The binder covers a mostly loop-built surface of a Campylobacter sugar transferase, where polar and nonpolar side chains lie beside a few strand residues. It is a 93-residue minibinder, and its third helix makes most of the starting contacts.

Target sequence: MSIIIANRTDGTGSRLISLMNAMYLAKILNKQVKFTWKNYIPFTKDSDTNNFRKVENDNVSILGLCVESHTEIFSKNFIDKYFLESINGSIFGIDGKVYTNFDLFLKELKVNKYDYISVPLSDLSTRVFKDIDDLEYRKYMQNIWKDIEFSESVKKNS

Starting binder: SRARERRLIRRMERLLEEFLRFVSERRGYSEADFRRARDAFHREVVANPEVSVSLAAHEAKQYARLFSYRPDAEEAEAQARLYEELDRLDEQA

Predicted complex (target, then binder):
Amino acid sequence: MSIIIANRTDGTGSRLISLMNAMYLAKILNKQVKFTWKNYIPFTKDSDTNNFRKVENDNVSILGLCVESHTEIFSKNFIDKYFLESINGSIFGIDGKVYTNFDLFLKELKVNKYDYISVPLSDLSTRVFKDIDDLEYRKYMQNIWKDIEFSESVKKNS
Amino acid sequence: SRARERRLIRRMERLLEEFLRFVSERRGYSEADFRRARDAFHREVVANPEVSVSLAAHEAKQYARLFSYRPDAEEAEAQARLYEELDRLDEQA
Repeated sequence: MSIIIANRTDGTGSRLISLMNAMYLAKILNKQVKFTWKNYIPFTKDSDTNNFRKVENDNVSILGLCVESHTEIFSKNFIDKYFLESINGSIFGIDGKVYTNFDLFLKELKVNKYDYISVPLSDLSTRVFKDIDDLEYRKYMQNIWKDIEFSESVKKNS
Repeated sequence: SRARERRLIRRMERLLEEFLRFVSERRGYSEADFRRARDAFHREVVANPEVSVSLAAHEAKQYARLFSYRPDAEEAEAQARLYEELDRLDEQA
């Protein structure tokens, strides 16, 4: 039984978009959703500079260094429910794929039994699955952020 | 088999390293930054016995995307070629 996973390692906003796509896809497939929050490429250990990388290195350093931890962003309850420390198993990446209809995607999944299905940043309705209703997808995405339980520090500014 | 899967993963490592070097030379990244990225992929993916071929391909794409953030046309083309080769190796598993 496959788990839908948001495991992008881009900036915080991009990771949240992938989480929302994962929640959408998990709902229509009636599957579990999980997310990872991996910091790729630890650049701070051998740097001769005190804090920030040069502009030339922003692509690697900032994405790996500037992302808040998941414990700073999400509530403990949300983390306990959806966070996955690491991925151990086979994974099917949806990113870059296009299906004329959703059934072709389902048939591909039946042929191979993946442990994880990874979602893209792209809109699922217009960039991936041509027959998913765009208005319904957008309505869901507009409301899904309410299902994400953020930390007290993110919610406040009281 | 595991031996075949490890060979496929090592081929992915070589493909990624070539891409990382290409980007490093174009952007003037330090040798230390290049080595950190190369060595992180080896440690976290190649040397990790729990990583499947499909996960290795997926992780290689993530490393490439981070290393070449906001790519120009030449980097975008190189990235697309890398993705195609990674997918081809993944399909062999």

Every structure and outcome here is computed, and none has been confirmed by experiment. Each candidate mutates the running best, initially the starting binder, and is compared with it. Residues belong to the binder unless identified as the target's.

## Candidate 1

What happens with Glu44 to Met in helix 2 and Gln62 to Ile in helix 3?

Prediction: Affinity falls sharply, and no reliable pose emerges. Glu44 only grazes target Lys38, while Gln62 hydrogen-bonds to the target's Asn7 backbone and Tyr40. Isoleucine cannot make those side-chain bonds, but either mutation could be responsible.

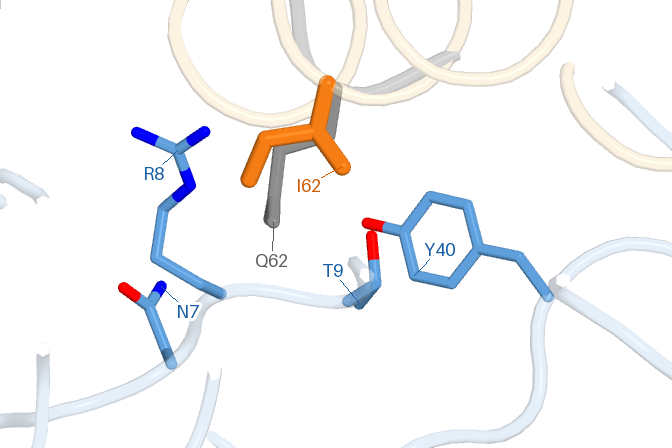
Gln62 to Ile overlaid on the earlier pose, with the old side chain gray, the new one orange, and target Asn7, Arg8, Thr9 and Tyr40 blue. The close-ups each come from a single predicted structure, whose polar contacts are dashed; the text counts only contacts that most of the models share.

## Candidate 2

How does Gln62 to His fare?

Prediction: This is a poorer predicted binder. The pose shifts, and histidine bonds to and rests against target Thr9, giving up the target's Asn7 and Tyr40. Its rigid ring probably cannot reproduce the reach of glutamine's flexible amide.

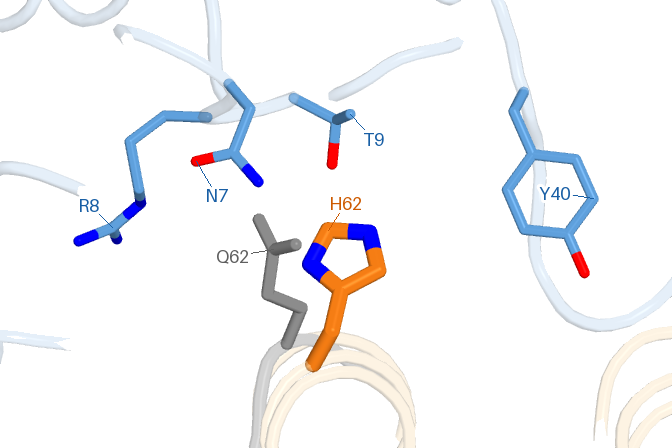
Gln62 to His with target Asn7, Arg8, Thr9 and Tyr40.

## Candidate 3

What does Glu44 to Ser do?

Prediction: Affinity drops steeply, leaving no dependable pose. The faint contact with target Lys38 hardly explains this, though the lost negative charge may matter.

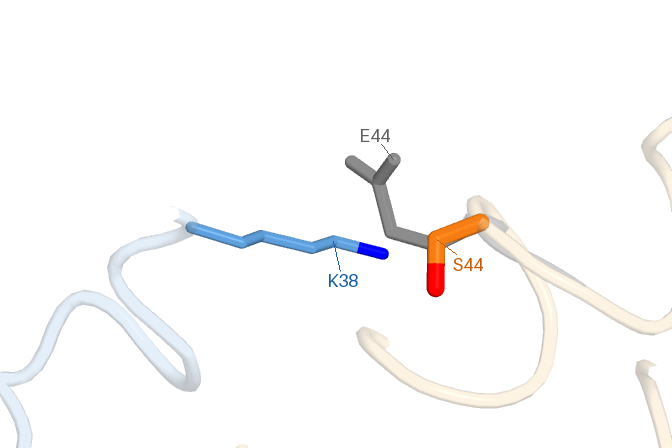
Glu44 to Ser overlaid on the earlier pose, with target Lys38.

## Candidate 4

What follows from Glu50 to Lys, in the loop before helix 3, with Gln62 to Arg?

Prediction: The pair makes a much poorer predicted binder, with uncertain placement. Glu50 lies against target Asn88, and Gln62 bonds to the target's Asn7 and Tyr40. Both sites become positively charged, and their effects cannot be separated.

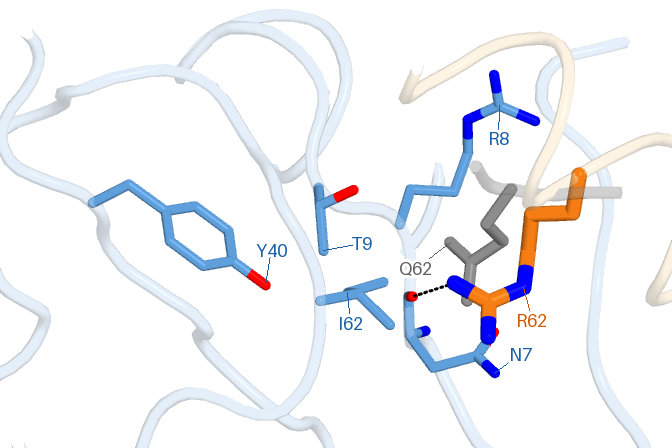
Gln62 to Arg with target Asn7, Arg8, Thr9, Tyr40 and Ile62.

## Candidate 5

What about Tyr63 to Phe in helix 3 and Asp90 to Ala in helix 4?

Prediction: Affinity rises, and this becomes the running best. Phenylalanine keeps tyrosine's contacts with target Tyr40 and Ile41, while position 90 has no lasting contact before or after. As the pose shifts, Arg36, Glu44 and Leu66 gain contacts with target Pro42, Tyr40 and Asp10, respectively. Shedding the hydroxyl may suit this nonpolar patch, but neither mutation is tested alone.

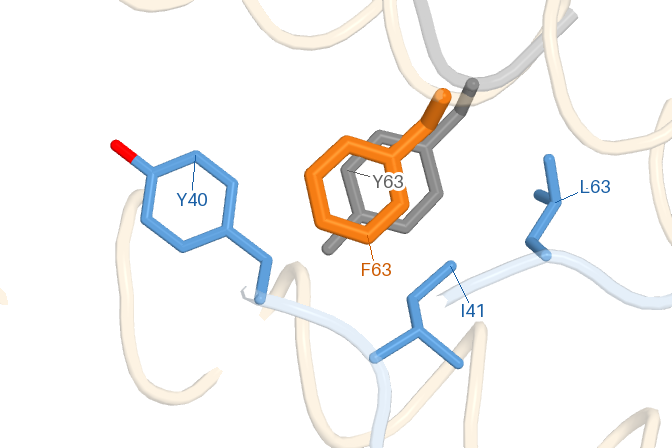
Tyr63 to Phe with target Tyr40, Ile41 and Leu63.

## Candidate 6

How does Glu44 to Ser fare on this new background?

Prediction: It is again a far poorer predicted binder, without a trustworthy pose. Glu44 now leans on target Tyr40, which serine may be too short to reach. Two similar outcomes also hint at a role for the charge.

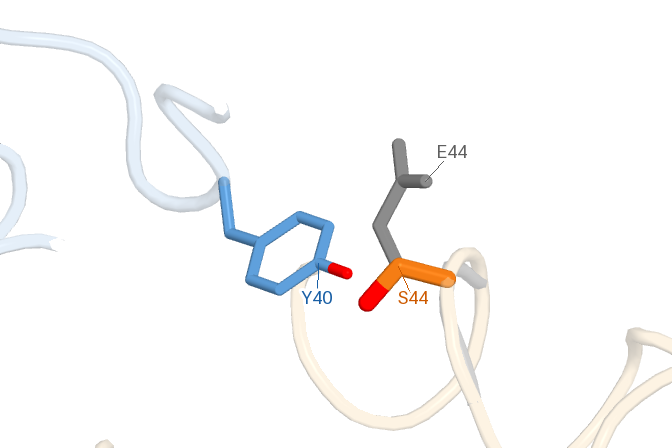
Glu44 to Ser overlaid on the earlier pose, with target Tyr40.

## Candidate 7

What is the effect of Gln62 to Leu?

Prediction: Affinity falls a long way, and the pose becomes uncertain. In the running best, glutamine bonds to the target backbone at Asn7 and Thr9. Leucine is similar in size but nonpolar, so it probably leaves those backbone groups without a partner.

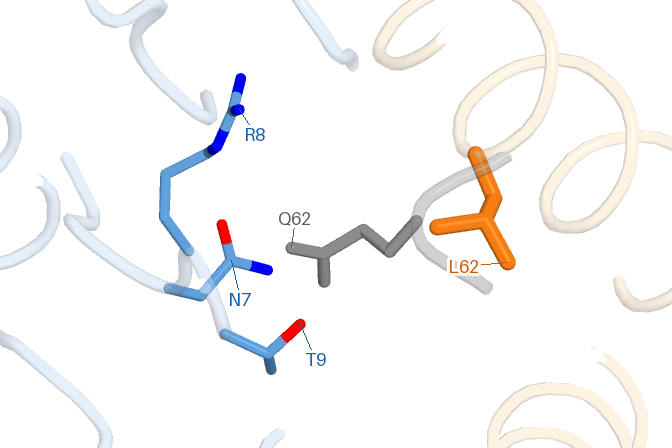
Gln62 to Leu overlaid on the earlier pose, with target Asn7, Arg8 and Thr9.

## Candidate 8

Does Ser30 to His, in the loop before helix 2, matter?

Prediction: Affinity falls heavily, with no convincing pose. Ser30 has no persistent target contact, so contacts do not explain the result. A bulky ring might disturb the binder's own loop.

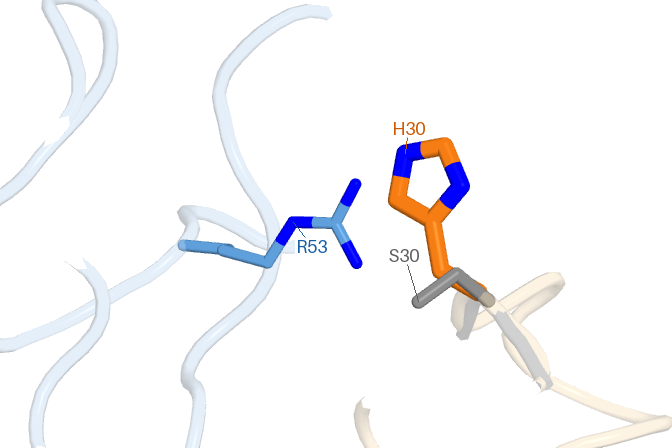
Ser30 to His overlaid on the earlier pose, with target Arg53.

## Candidate 9

What comes of Glu50 to Arg?

Prediction: The result is a much poorer predicted binder. Glutamate's hydrogen bond to target Asn88 disappears, and in the shifted pose arginine only brushes the target's Asn88 and Gly89. This site seems to prefer a hydrogen-bond acceptor to a long, positive side chain.

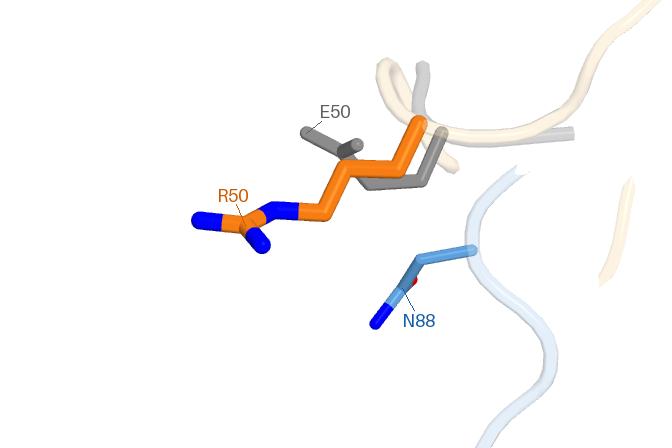
Glu50 to Arg with target Asn88.

## Candidate 10

How do Glu44 to Asp and, in helix 3, Leu66 to Asn fare together?

Prediction: They give a better predicted binder, and both carry forward. The pose shifts, and Asp44 keeps the charge but loses steady contact with target Tyr40. Asn66 trades leucine's packing against target Thr9, Asp10 and Leu63 for a hydrogen bond to that threonine. A polar group plausibly suits this polar loop, though the credit cannot be divided.

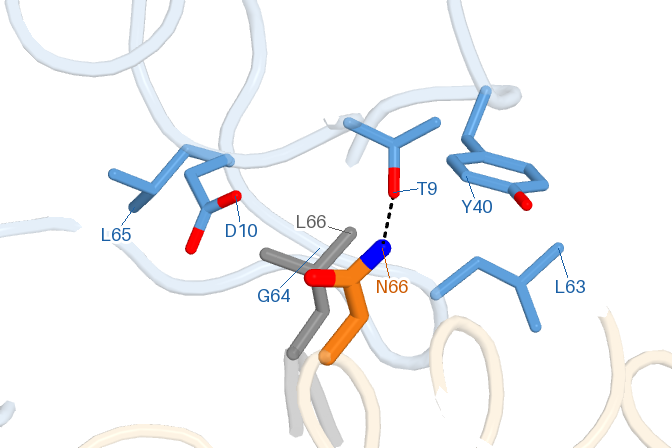
Leu66 to Asn with target Thr9, Asp10, Tyr40, Leu63, Gly64 and Leu65.

## Candidate 11

What happens with Asn48 to Tyr, in the loop before helix 3?

Prediction: Affinity drops sharply, and the binder has no clear placement. Asn48 hydrogen-bonds to target Asn88, and a large aromatic ring probably cannot preserve that close pairing of amides.

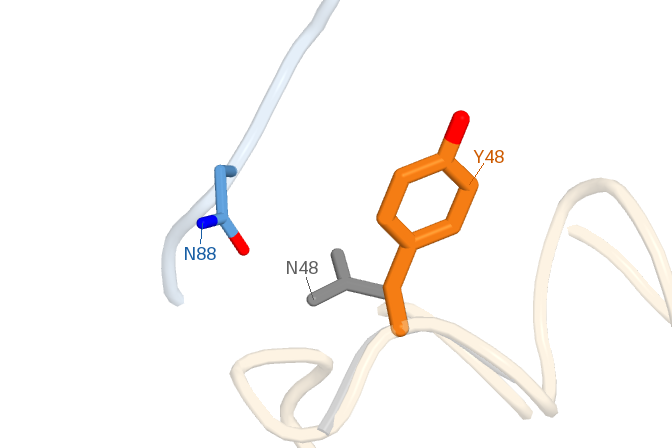
Asn48 to Tyr overlaid on the earlier pose, with target Asn88.

## Candidate 12

What does Asn66 to Asp change?

Prediction: Affinity rises, making this the running best. Aspartate retains the bond to target Thr9 and settles against target Asp10 despite their like charges. The pose shifts, and Gln62 loses its bond to the target's Thr9 backbone. The contacts do not readily explain the gain, though a carboxylate may accept a stronger hydrogen bond, and nearby Arg65 may temper the repulsion.

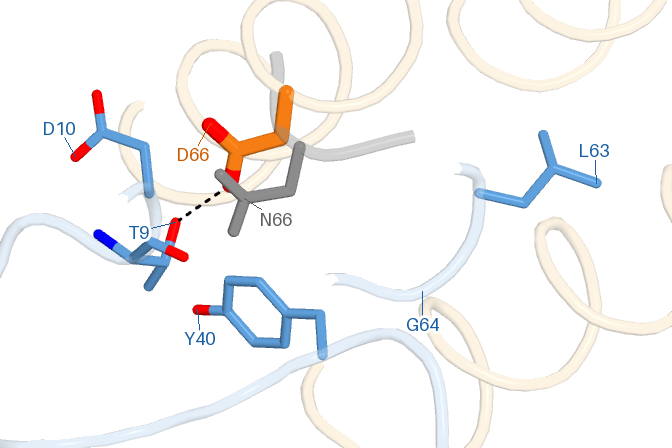
Asn66 to Asp with target Thr9, Asp10, Tyr40, Leu63 and Gly64.

## Candidate 13

What about Ser52 to Ile, just before helix 3, with Arg65 to Leu within it?

Prediction: This is a far poorer predicted binder, lacking a reliable pose. Ser52 bonds to the target's Gly89 backbone. Arg65 forms a salt bridge with target Asp10 while lying against the like-charged target Arg8. Nonpolar replacements can make neither the bond nor the bridge, and either loss could matter.

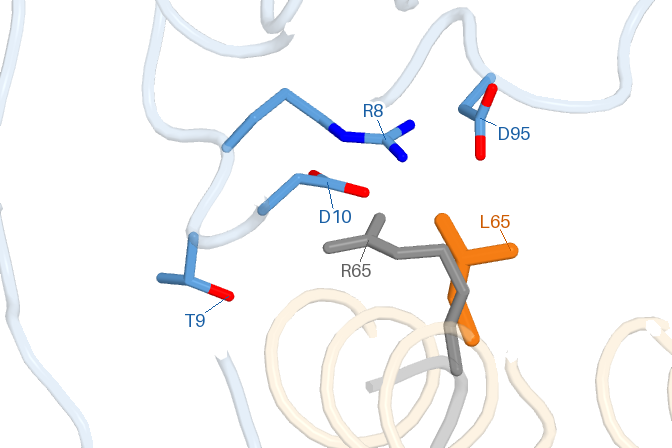
Arg65 to Leu with target Arg8, Thr9, Asp10 and Asp95.

## Candidate 14

What results from Asp44 to Leu with His58 to Thr in helix 3?

Prediction: Affinity falls steeply, and the pose is unresolved. In the running best, Asp44 touches target Tyr40, while His58 bonds to target Asn7 and rests on target Ile91. Leucine removes the acid and threonine may be too short for both tasks, but their shares are unknown.

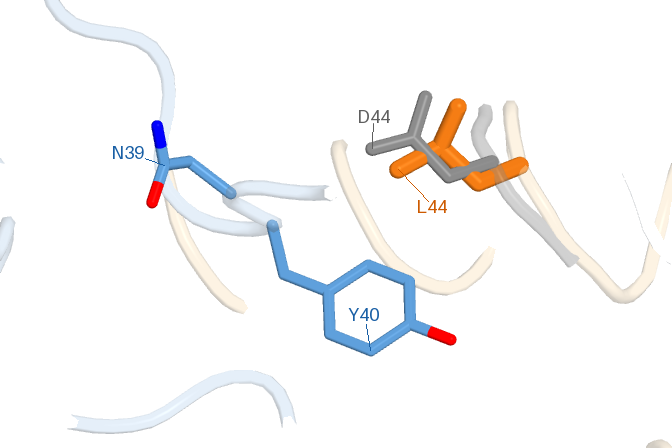
Asp44 to Leu overlaid on the earlier pose, with target Asn39 and Tyr40.

## Candidate 15

How does Asp33 to Trp in helix 2 fare alongside Asp66 to Ser?

Prediction: Together they make a much poorer predicted binder. The pose shifts, and position 33 moves from target Leu63 to target Phe43. Ser66 still bonds to target Thr9 but touches target Ile41 instead of target Asp10. Added bulk or lost charge could be responsible, and keeping that bond is evidently not enough.

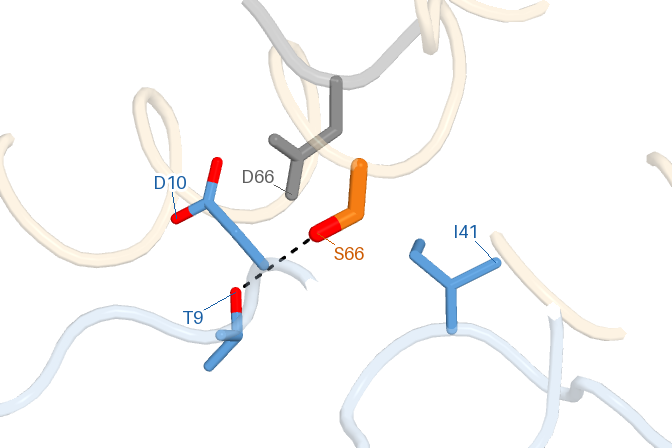
Asp66 to Ser with target Thr9, Asp10 and Ile41.

## Candidate 16

What follows from Ser54 to Thr and Gln62 to Tyr, both in helix 3?

Prediction: Affinity falls greatly, with no credible pose. Ser54 bonds to the backbone of target Ile91 and nestles against that residue, while Gln62 bonds to the target's Asn7 backbone. An extra methyl or a large ring could crowd these contacts, but neither mutation is isolated.

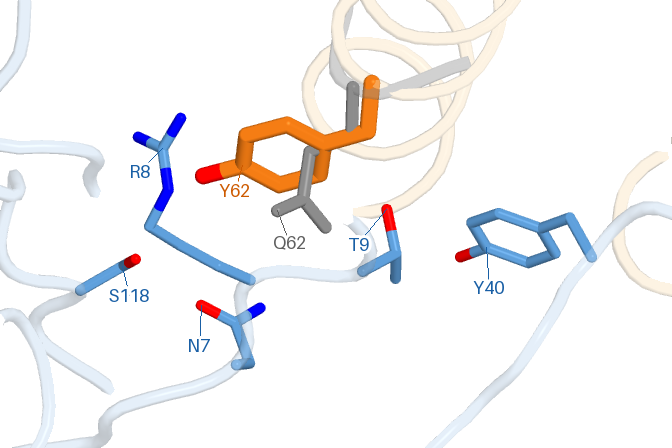
Gln62 to Tyr overlaid on the earlier pose, with target Asn7, Arg8, Thr9, Tyr40 and Ser118.

## What the target wants

Candidate 12 is the overall best, a far better predicted binder than the start, with a confidently modelled interface. It carries Glu44 to Asp, Tyr63 to Phe, Leu66 to Asp and Asp90 to Ala.

Final binder: SRARERRLIRRMERLLEEFLRFVSERRGYSEADFRRARDAFHRDVVANPEVSVSLAAHEAKQFARDFSYRPDAEEAEAQARLYEELDRLAEQA

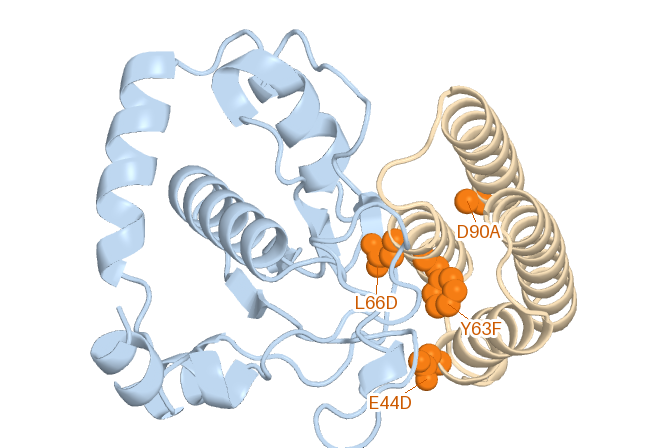
The whole final complex, with the target pale blue, the binder pale orange, and side chains that differ from the start as orange spheres.

The predictions favor polar side chains along the target's Asn7 to Asp10 loop. Glutamine at 62 bonds to its backbone, and aspartate at 66 bonds to target Thr9. His58 and Arg65 also engage this loop, though they are changed only in paired mutations.

Along the target's Ile87 to Ile91 stretch, the predictions favor keeping Asn48 and Glu50. Ser52 and Ser54 supply bonds to the target backbone, and Leu55 provides nonpolar packing. Around target Tyr40, the favored design has an acid at 44, a hydrogen bond from Glu59 and an aromatic ring at 63. Tyr29, Asp33 and Phe67 cover target Leu63, and Arg36 meets target Pro42.

The predictions argue against replacing Gln62, removing the acid at 44, placing a positive charge at 50, or putting bulky rings at 30 or 48. Even positions with little direct contact can strongly affect predicted affinity.